The starting design was an antibody Fv directed at a DUF2283 domain-containing protein from the SAR202 cluster. It lay across a largely acidic surface formed by several strands and their connecting loops. All structures and binding effects were computed, not measured, and numbering runs sequentially along each chain.

Target: MKITYDQETDTITIRFKDVLVSESDELQEGMVADFDGEGNIVGLEIFEASKRVTQPQNLIFESKGHPVSGSAAA

Starting design: VH: QVQLQQSGTELKKPGASVKISCKATGYTITIFSMEWIKQRPGHGLEWIGEIDPEDDDTNYNENFKGKATFTANTSSNTVYMQLSSLTSEDSAVYYCARTLGGGSIIYWGQGTLVTVSA VL: DIVMTQSQKFMSTSVGDRVSVTCKASQNVFFHLAWYQEKPGQSPKTLIYSIKQRLSGVPDRFTGSASGTDFTLTITNVQSEDLAEYFCQQFIQYPHTFGGGTKLEIK

Here is the predicted structure of the unmutated complex.
Amino acid sequence: MKITYDQETDTITIRFKDVLVSESDELQEGMVADFDGEGNIVGLEIFEASKRVTQPQNLIFESKGHPVSGSAAA
Amino acid sequence: QVQLQQSGTELKKPGASVKISCKATGYTITIFSMEWIKQRPGHGLEWIGEIDPEDDDTNYNENFKGKATFTANTSSNTVYMQLSSLTSEDSAVYYCARTLGGGSIIYWGQGTLVTVSA
Amino acid sequence: DIVMTQSQKFMSTSVGDRVSVTCKASQNVFFHLAWYQEKPGQSPKTLIYSIKQRLSGVPDRFTGSASGTDFTLTITNVQSEDLAEYFCQQFIQYPHTFGGGTKLEIK
């Protein structure tokens, strides 16, 4: 799973799977989801991310039993 | 700020090859894919293909398979395109362009003019 | 391959007018559609991506819209600096393909 934030476009992109996109849909204003041929979500883009998520440059990922890694994504 | 700086104008003879560089500043090239686009007067814009510098995965337009080869050097933050067996049909301006994770082109290089003449 | 058709190769308008550049996809491209502007002597630049997302620094007078496989770039209050060629592009499947371009002239 790859998550990127592009500061100039203020866009978060999430790739859940590295497969072909067969369809996409706007789930709500500023959120476009990509789907495979079986209807599974394979990607998501969040536009104007600073208006829709708290601190889009700051990702906290926690895994069971591991120390917290600060600001792993930039 | 993101910038894509391409190598300069190339004058080549038929049968030669050329390697165009695209140096990125303002981000690390392994984060986003890089595309290459050909522009000739009267032919508009043609997508050549793309490279993901993270794993060197490449996708070529069928029309450019065997013509174009993409490589990346992550230590110099630079992507390359080599064009082989040049003909006059390869005379064009070539652009590198960086995408978002969803595939949208956001940044364009300044272009590299390649002229192939006898 | 998905064919992107810009049926008007040339358009002429005046400062202050409203103009619409159209693009038709040969099959559904969903939200994977972008618009580029190429001014004389300059490289292309992205205006709009994902149908209607305006890139930072692009004036509000540029808007993108869609109806099925028909896509429109609308320029309101046209300015003299809008003299350019405009291209659409799909990027839902390989090969990514561009429209043939529309040259906008300002009288």
């Amino acid at each position: 799973m790859k998550i990127t934030y592009d500061q100039e476009t203020d866009t978060i992109t999430i790739r859940f799977k590295d497969v072909l996109v067969s369809e996409s849909d706007e789930l709500q204003e500023g959120m476009v989801a990509d789907f495979d041929g079986e209807g599974n979500i394979v990607g998501l883009e969040i536009f104007e991310a600073s208006k829709r998520v708290t601190q889009p440059q700051n990702l906290i990922f926690e895994s069971k039993g591991h120390p917290v890694s600060g600001s792993a994504a930039a | 700020q993101v910038q894509l700086q391409q190598s300069g104008t190339e004058l080549k003879k038929p049968g030669a090859s050329v390697k165009i560089s695209c140096k990125a500043t303002g981000y690390t090239i392994t984060i986003f894919s890089m595309e290459w686009i050909k522009q000739r007067p009267g032919h508009g814009l043609e997508w050549i293909g793309e490279i993901d510098p993270e794993d060197d995965d490449t996708n070529y337009n069928e029309n450019f398979k065997g013509k174009a080869t993409f490589t990346a050097n992550t230590s110099s933050n630079t992507v390359y395109m080599q064009l082989s067996s040049l003909t006059s049909e390869d005379s064009a301006v070539y652009y590198c362009a960086r995408t978002l994770g969803g595939g949208s082109i956001i940044y364009w290089g300044q272009g590299t003019l390649v002229t192939v003449s006898a | 391959d998905i064919v992107m058709t810009q049926s008007q190769k040339f358009m002429s308008t005046s400062v202050g007018d409203r103009v619409s550049v159209t693009c038709k996809a040969s099959q559904n491209v969903f939200f994977h559609l972008a618009w580029y502007q190429e001014k004389p002597g300059q490289s292309p630049k992205t205006l709009i991506y994902s149908i209607k997302q305006r890139l930072s620094g692009v004036p509000d007078r540029f808007t993108g819209s869609a109806s099925g496989t028909d896509f429109t770039l609308t320029i309101t209050n046209v300015q003299s600096e809008d003299l350019a060629e405009y291209f659409c592009q799909q990027f839902i499947q390989y090969p990514h393909t561009f429209g043939g371009g529309t040259k906008l002239e300002i009288k």

The heavy chain covered the target's N-terminal region, with salt bridges from heavy Glu54 to target Lys2 and from heavy Arg98 to target Asp6. The light chain lay over target Val21 to Asp34 and Phe47, with light Lys52 pairing with target Glu26 and Glu29. Each trial was compared with the reference, the best design so far.

Trial 1 combined heavy L100N+G101Q+Y107R with light F30K. Heavy Leu100 had rested against target Asp6 and Thr11, Gly101 near Thr13, and Tyr107 against Glu8; light Phe30 had covered target Glu23 and Ser24. The modelled interaction got far weaker. No reliable placement emerged, despite the added positive charge.

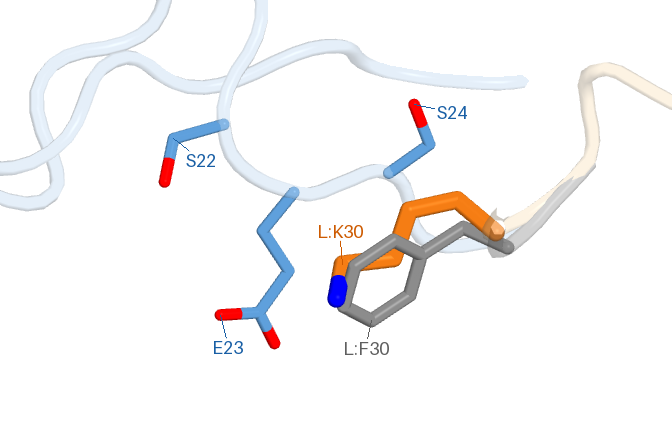
Light F30K beside target Ser22, Glu23 and Ser24, with the old side chain gray, the new one orange and target residues blue. Throughout, dashed lines are the polar contacts of just the one model drawn; the text goes by what most predictions agree on, which may be fewer bonds.

Trial 2 made light I92V, shortening a side chain that touched target Val21. Predicted binding was essentially unchanged. Valine kept the contact, suggesting that the extra carbon mattered little.

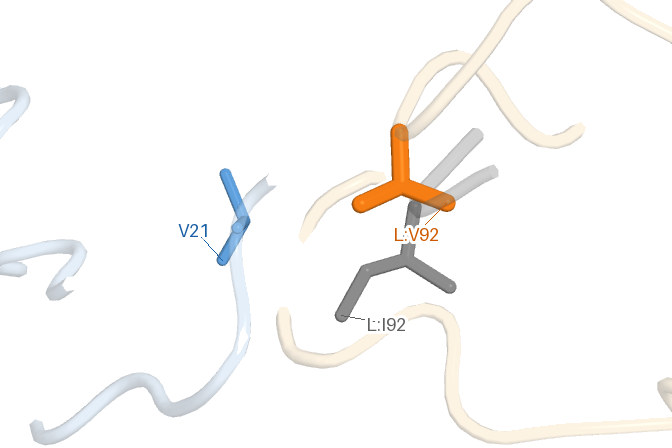
Light I92V beside target Val21.

Trial 3 joined heavy S104H to light F30G+S56I. Heavy Ser104 had lacked a steady partner, light Phe30 had covered target Glu23 and Ser24, and light Ser56 had grazed target Glu8. The set was predicted to strengthen binding and became the reference. Heavy His104 hydrogen-bonded to target Glu45, taking over from the heavy Gly102 backbone, while light Gly30 and Ile56 made only marginal contact. A donor long enough to reach the carboxylate plausibly helped, although its effect was not isolated.

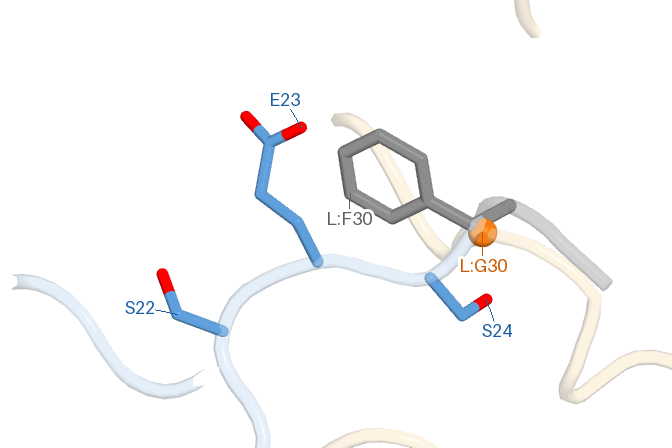
Light F30G beside target Ser22, Glu23 and Ser24.

Trial 4 tested heavy I31D with light Y49F+S50G+I56S. Heavy Ile31 had formed a backbone hydrogen bond to target Lys2; light Tyr49 and Ser50 had touched target Phe47, and Ile56 had skimmed Glu8. The variant was inferior by the score. Light Phe49 added contact with target Thr9, but Gly50 lost Phe47 and heavy Asp31 lost the bond to Lys2. Either loss may have contributed.

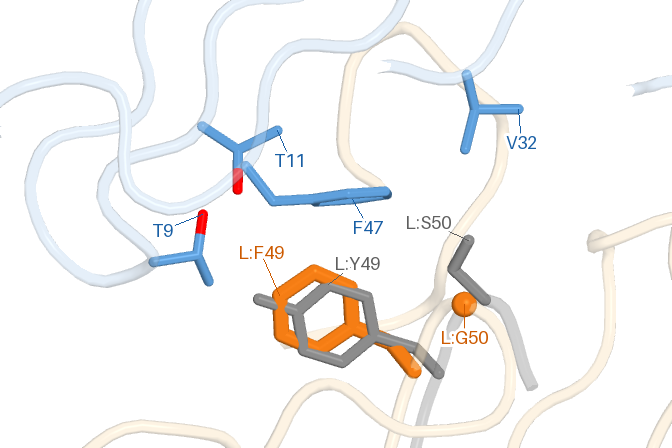
Light Y49F+S50G near target Thr9, Thr11, Val32 and Phe47.

Trial 5 made heavy Y107N, replacing a ring that lay against target Glu8 and hydrogen-bonded to it. The replacement was predicted to stabilize the complex and was carried forward. Asparagine kept the bond, heavy Arg98 gained a salt bridge to Glu8, and light Tyr49 reached target Thr9. The smaller amide probably left more room around this acidic loop.

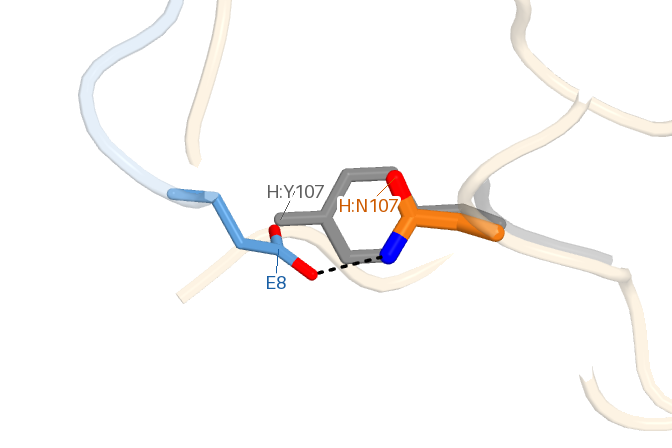
Heavy Y107N beside target Glu8.

Trial 6 introduced heavy I31T+L100E and light L55P+I92G. Heavy Ile31 had bonded to target Lys2 and Leu100 had contacted Asp6 and Thr11; light Leu55 had brushed target Thr9 and Ile92 had touched Val21. Predicted binding diminished sharply, and the model could not settle on an arrangement. Placing glutamate beside target Asp6 was one likely liability.

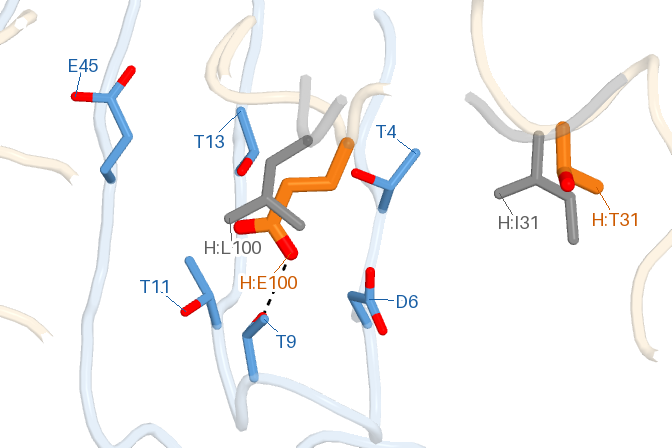
Heavy L100E+I31T near target Thr4, Asp6, Thr11 and Thr13.

Trial 7 made light L55A at a position only grazing target Thr9. The modelled interaction was about as strong as before, and the reference stayed. Alanine made no steady contact, so the leucine seemed dispensable. The bridge from heavy Arg98 to target Glu8 also vanished, cautioning against giving it much credit.

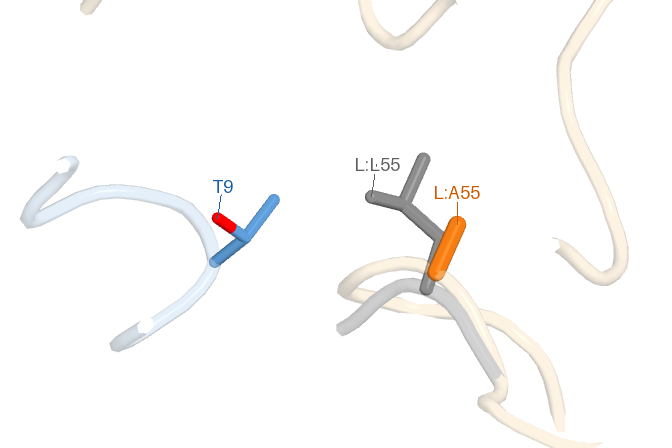
Light L55A beside target Thr9.

Trial 8 paired heavy T30E+F32R with light F31N+H32R. Heavy Thr30 had lain near target Lys2, and Phe32 against Thr4 and Asp6. Light Phe31 had covered target Asp25, Glu26 and Val32 and bonded through its backbone to Ser24, while His32 had hydrogen-bonded to Asp34. These replacements were predicted to destabilize the complex severely. No dependable geometry was found; added charges apparently could not substitute for the rings' fit.

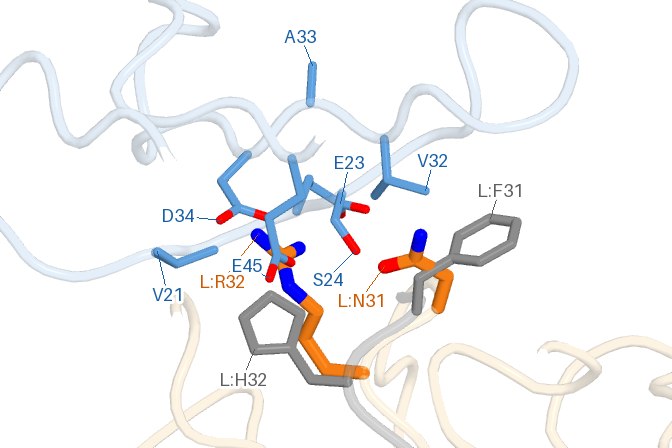
Light F31N+H32R, laid onto the earlier design's pose, near target Ser24, Val32 and Asp34.

Trial 9 combined heavy I31E with light N28Y+F31L. Heavy Ile31 had bonded to target Lys2, light Asn28 had bonded to target Glu23, and light Phe31 had spanned target Ser24 to Glu26 and Val32. The variant was far inferior by the score. Heavy Glu31 lost the backbone bond without forming a salt bridge, but light Leu31 kept the same partners, and Tyr28 touched Glu23 and bonded to the Ser24 backbone. These contacts did not explain so large a drop.

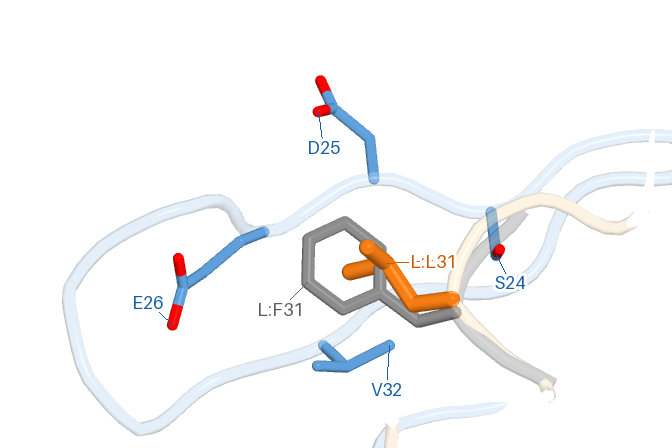
Light F31L beside target Ser24, Asp25, Glu26 and Val32.

Trial 10 tested heavy L100M with light H32Y+S50P+Y94R. Heavy Leu100 had touched target Asp6 and Thr11; light His32, Ser50 and Tyr94 had met target Asp34, Phe47 and, faintly, Leu20, respectively. The set was predicted to weaken binding greatly, and the Fv's position became uncertain. The larger tyrosine or rigid proline may have disturbed the light-chain fit.

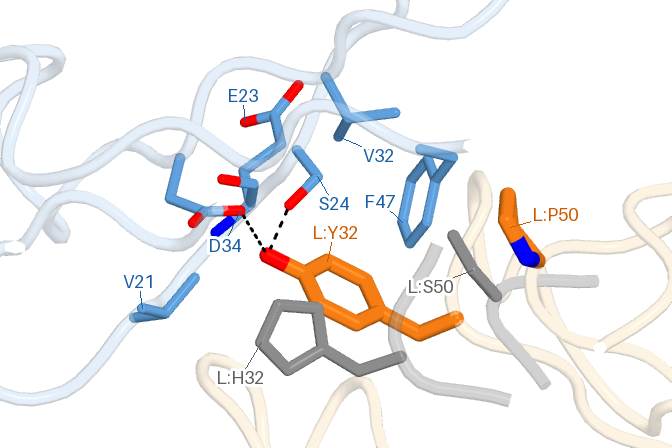
Light H32Y+S50P near target Val32, Asp34 and Phe47.

Trial 11 introduced heavy F32R+G101S+G102L and light Y49E. Heavy Phe32 had lain against target Thr4 and Asp6, both glycines had skirted Thr13, and light Tyr49 had contacted target Thr9 and Phe47. The modelled interaction became much weaker, with no trustworthy docking. Losing aromatic packing and crowding the glycine positions were both plausible causes.

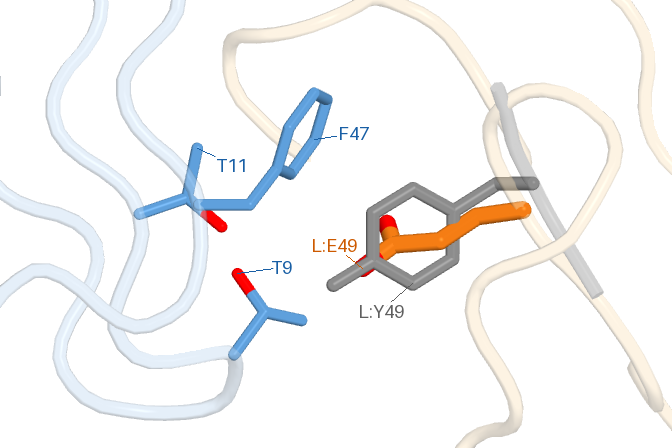
Light Y49E near target Thr9, Thr11 and Phe47.

Trial 12 joined heavy T28D to light Y49F+I56H+F91S. Heavy Thr28 and light Phe91 had lacked steady partners, light Tyr49 had touched target Thr9 and Phe47, and light Ile56 had grazed target Glu8. The combination was predicted to boost binding and became the reference. Each position kept the same contacts or lack of them, leaving the gain unexplained. Light Phe49 had also appeared in the weaker variant of trial 4, so it could not be credited alone.

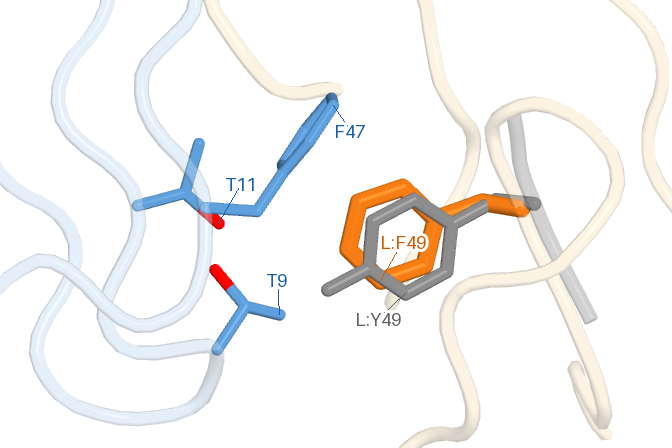
Light Y49F near target Thr9, Thr11 and Phe47.

Trial 13 made heavy N107Y, exchanging the amide bonded to target Glu8 for the original ring. This was predicted to weaken binding. Tyrosine bonded to Glu8 and lay against it again, while heavy Arg98 lost its bridge to that residue. Together with trial 5, this supported a compact donor here.

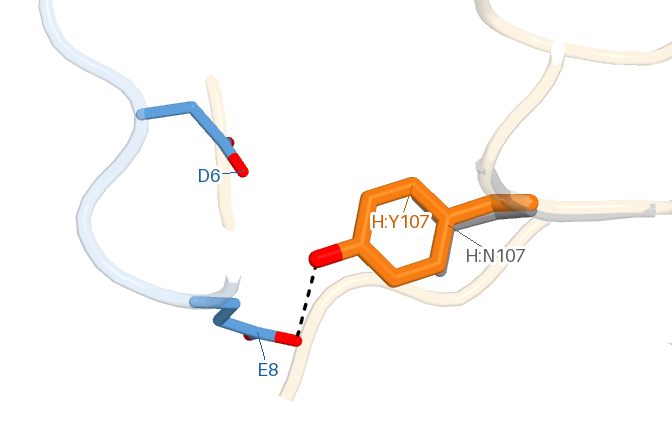
Heavy N107Y near target Asp6 and Glu8.

Trial 14 combined heavy L100R+G101Q with light F31Y+I92T. Heavy Leu100 had touched target Asp6 and Thr11, with Gly101 near Thr13 and Arg15; light Phe31 had covered target Ser24 to Glu26 and Val32, and Ile92 had met Val21 and Glu23. The modelled interaction got far weaker. Heavy Arg100 paired with target Glu45 and Gln101 bonded to Thr4, but the heavy chain's bonds to Lys2 disappeared. Light Tyr31 retained only contact with target Ser24 and Val32, and Thr92 disengaged. The bulkier residues had probably shifted the Fv.

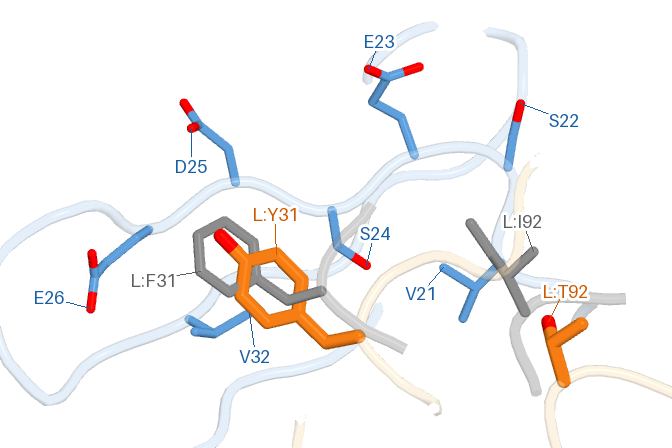
Light F31Y+I92T near target Val21, Ser24, Glu26 and Val32.

Trial 15 restored starting residues through heavy H104S and light G30F+F49Y. Heavy His104 had bonded to target Glu45, light Gly30 had skimmed target Ser24, and light Phe49 had touched target Thr9 and Phe47. The variant was predicted to destabilize the complex. Light Phe30 spread over target Val21 to Ser24 and Tyr49 bonded to Thr11, but the Glu45 bond and light Phe31's backbone bond to Ser24 were lost. Those losses may have outweighed the added contact.

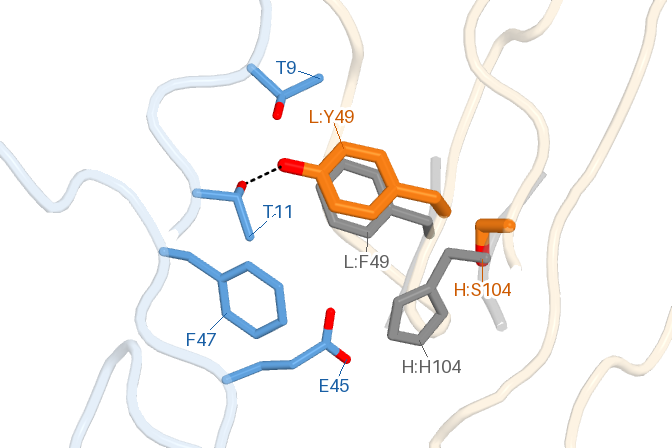
Light F49Y and heavy H104S near target Thr9, Thr11, Glu45 and Phe47.

Trial 16 tested heavy L100Y with light G30N+F49W+S50G. Heavy Leu100 had rested against target Asp6 and Thr11, light Gly30 near target Ser24, and light Phe49 and Ser50 against target Phe47. Predicted binding fell steeply, and no credible placement was obtained. The larger rings may have overcrowded the region around target Thr11.

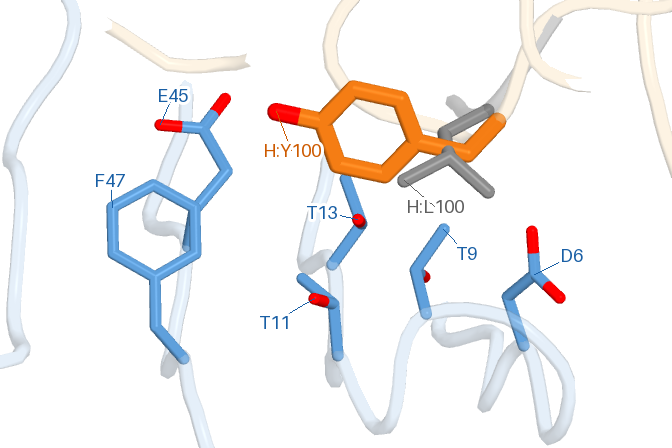
Heavy L100Y near target Asp6, Thr11, Thr13 and Phe47.

The best design was that of trial 12, carrying heavy T28D+S104H+Y107N and light F30G+Y49F+S56H+F91S. It was far superior to the start by the score, and its interface was predicted with moderate confidence.

Final design: VH: QVQLQQSGTELKKPGASVKISCKATGYDITIFSMEWIKQRPGHGLEWIGEIDPEDDDTNYNENFKGKATFTANTSSNTVYMQLSSLTSEDSAVYYCARTLGGGHIINWGQGTLVTVSA VL: DIVMTQSQKFMSTSVGDRVSVTCKASQNVGFHLAWYQEKPGQSPKTLIFSIKQRLHGVPDRFTGSASGTDFTLTITNVQSEDLAEYFCQQSIQYPHTFGGGTKLEIK

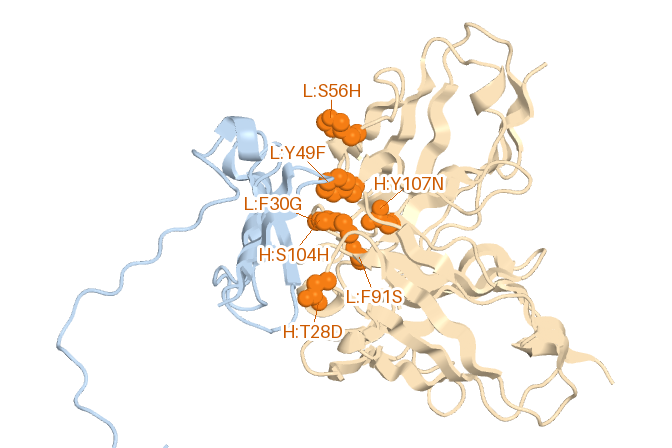
The final complex, with the target pale blue, the binder pale orange and side chains differing from the start as orange spheres.

The predictions favored hydrogen-bond donors facing the target's acids: heavy Asn107 at Glu8, the best-supported choice, heavy His104 at Glu45 and light His32 at Asp34. The salt bridges of heavy Glu54, heavy Arg98 and light Lys52 persisted but were never tested directly. Packing was carried by heavy Phe32 and Leu100 around target Asp6, light Phe31 over target Val32, and light Phe49 and Ser50 at target Phe47. Light position 92 accepted isoleucine or valine, and light positions 30 and 55 tolerated small residues.

The predictions disfavored replacing heavy Ile31, Phe32 or Leu100, or light Phe31, His32 or Ser50, as well as enlarging heavy Gly101 and Gly102, although these positions were only ever changed in combinations. Overall, they favored well-placed polar groups and preserved packing over added bulk or positive charge, despite the target's acidic surface.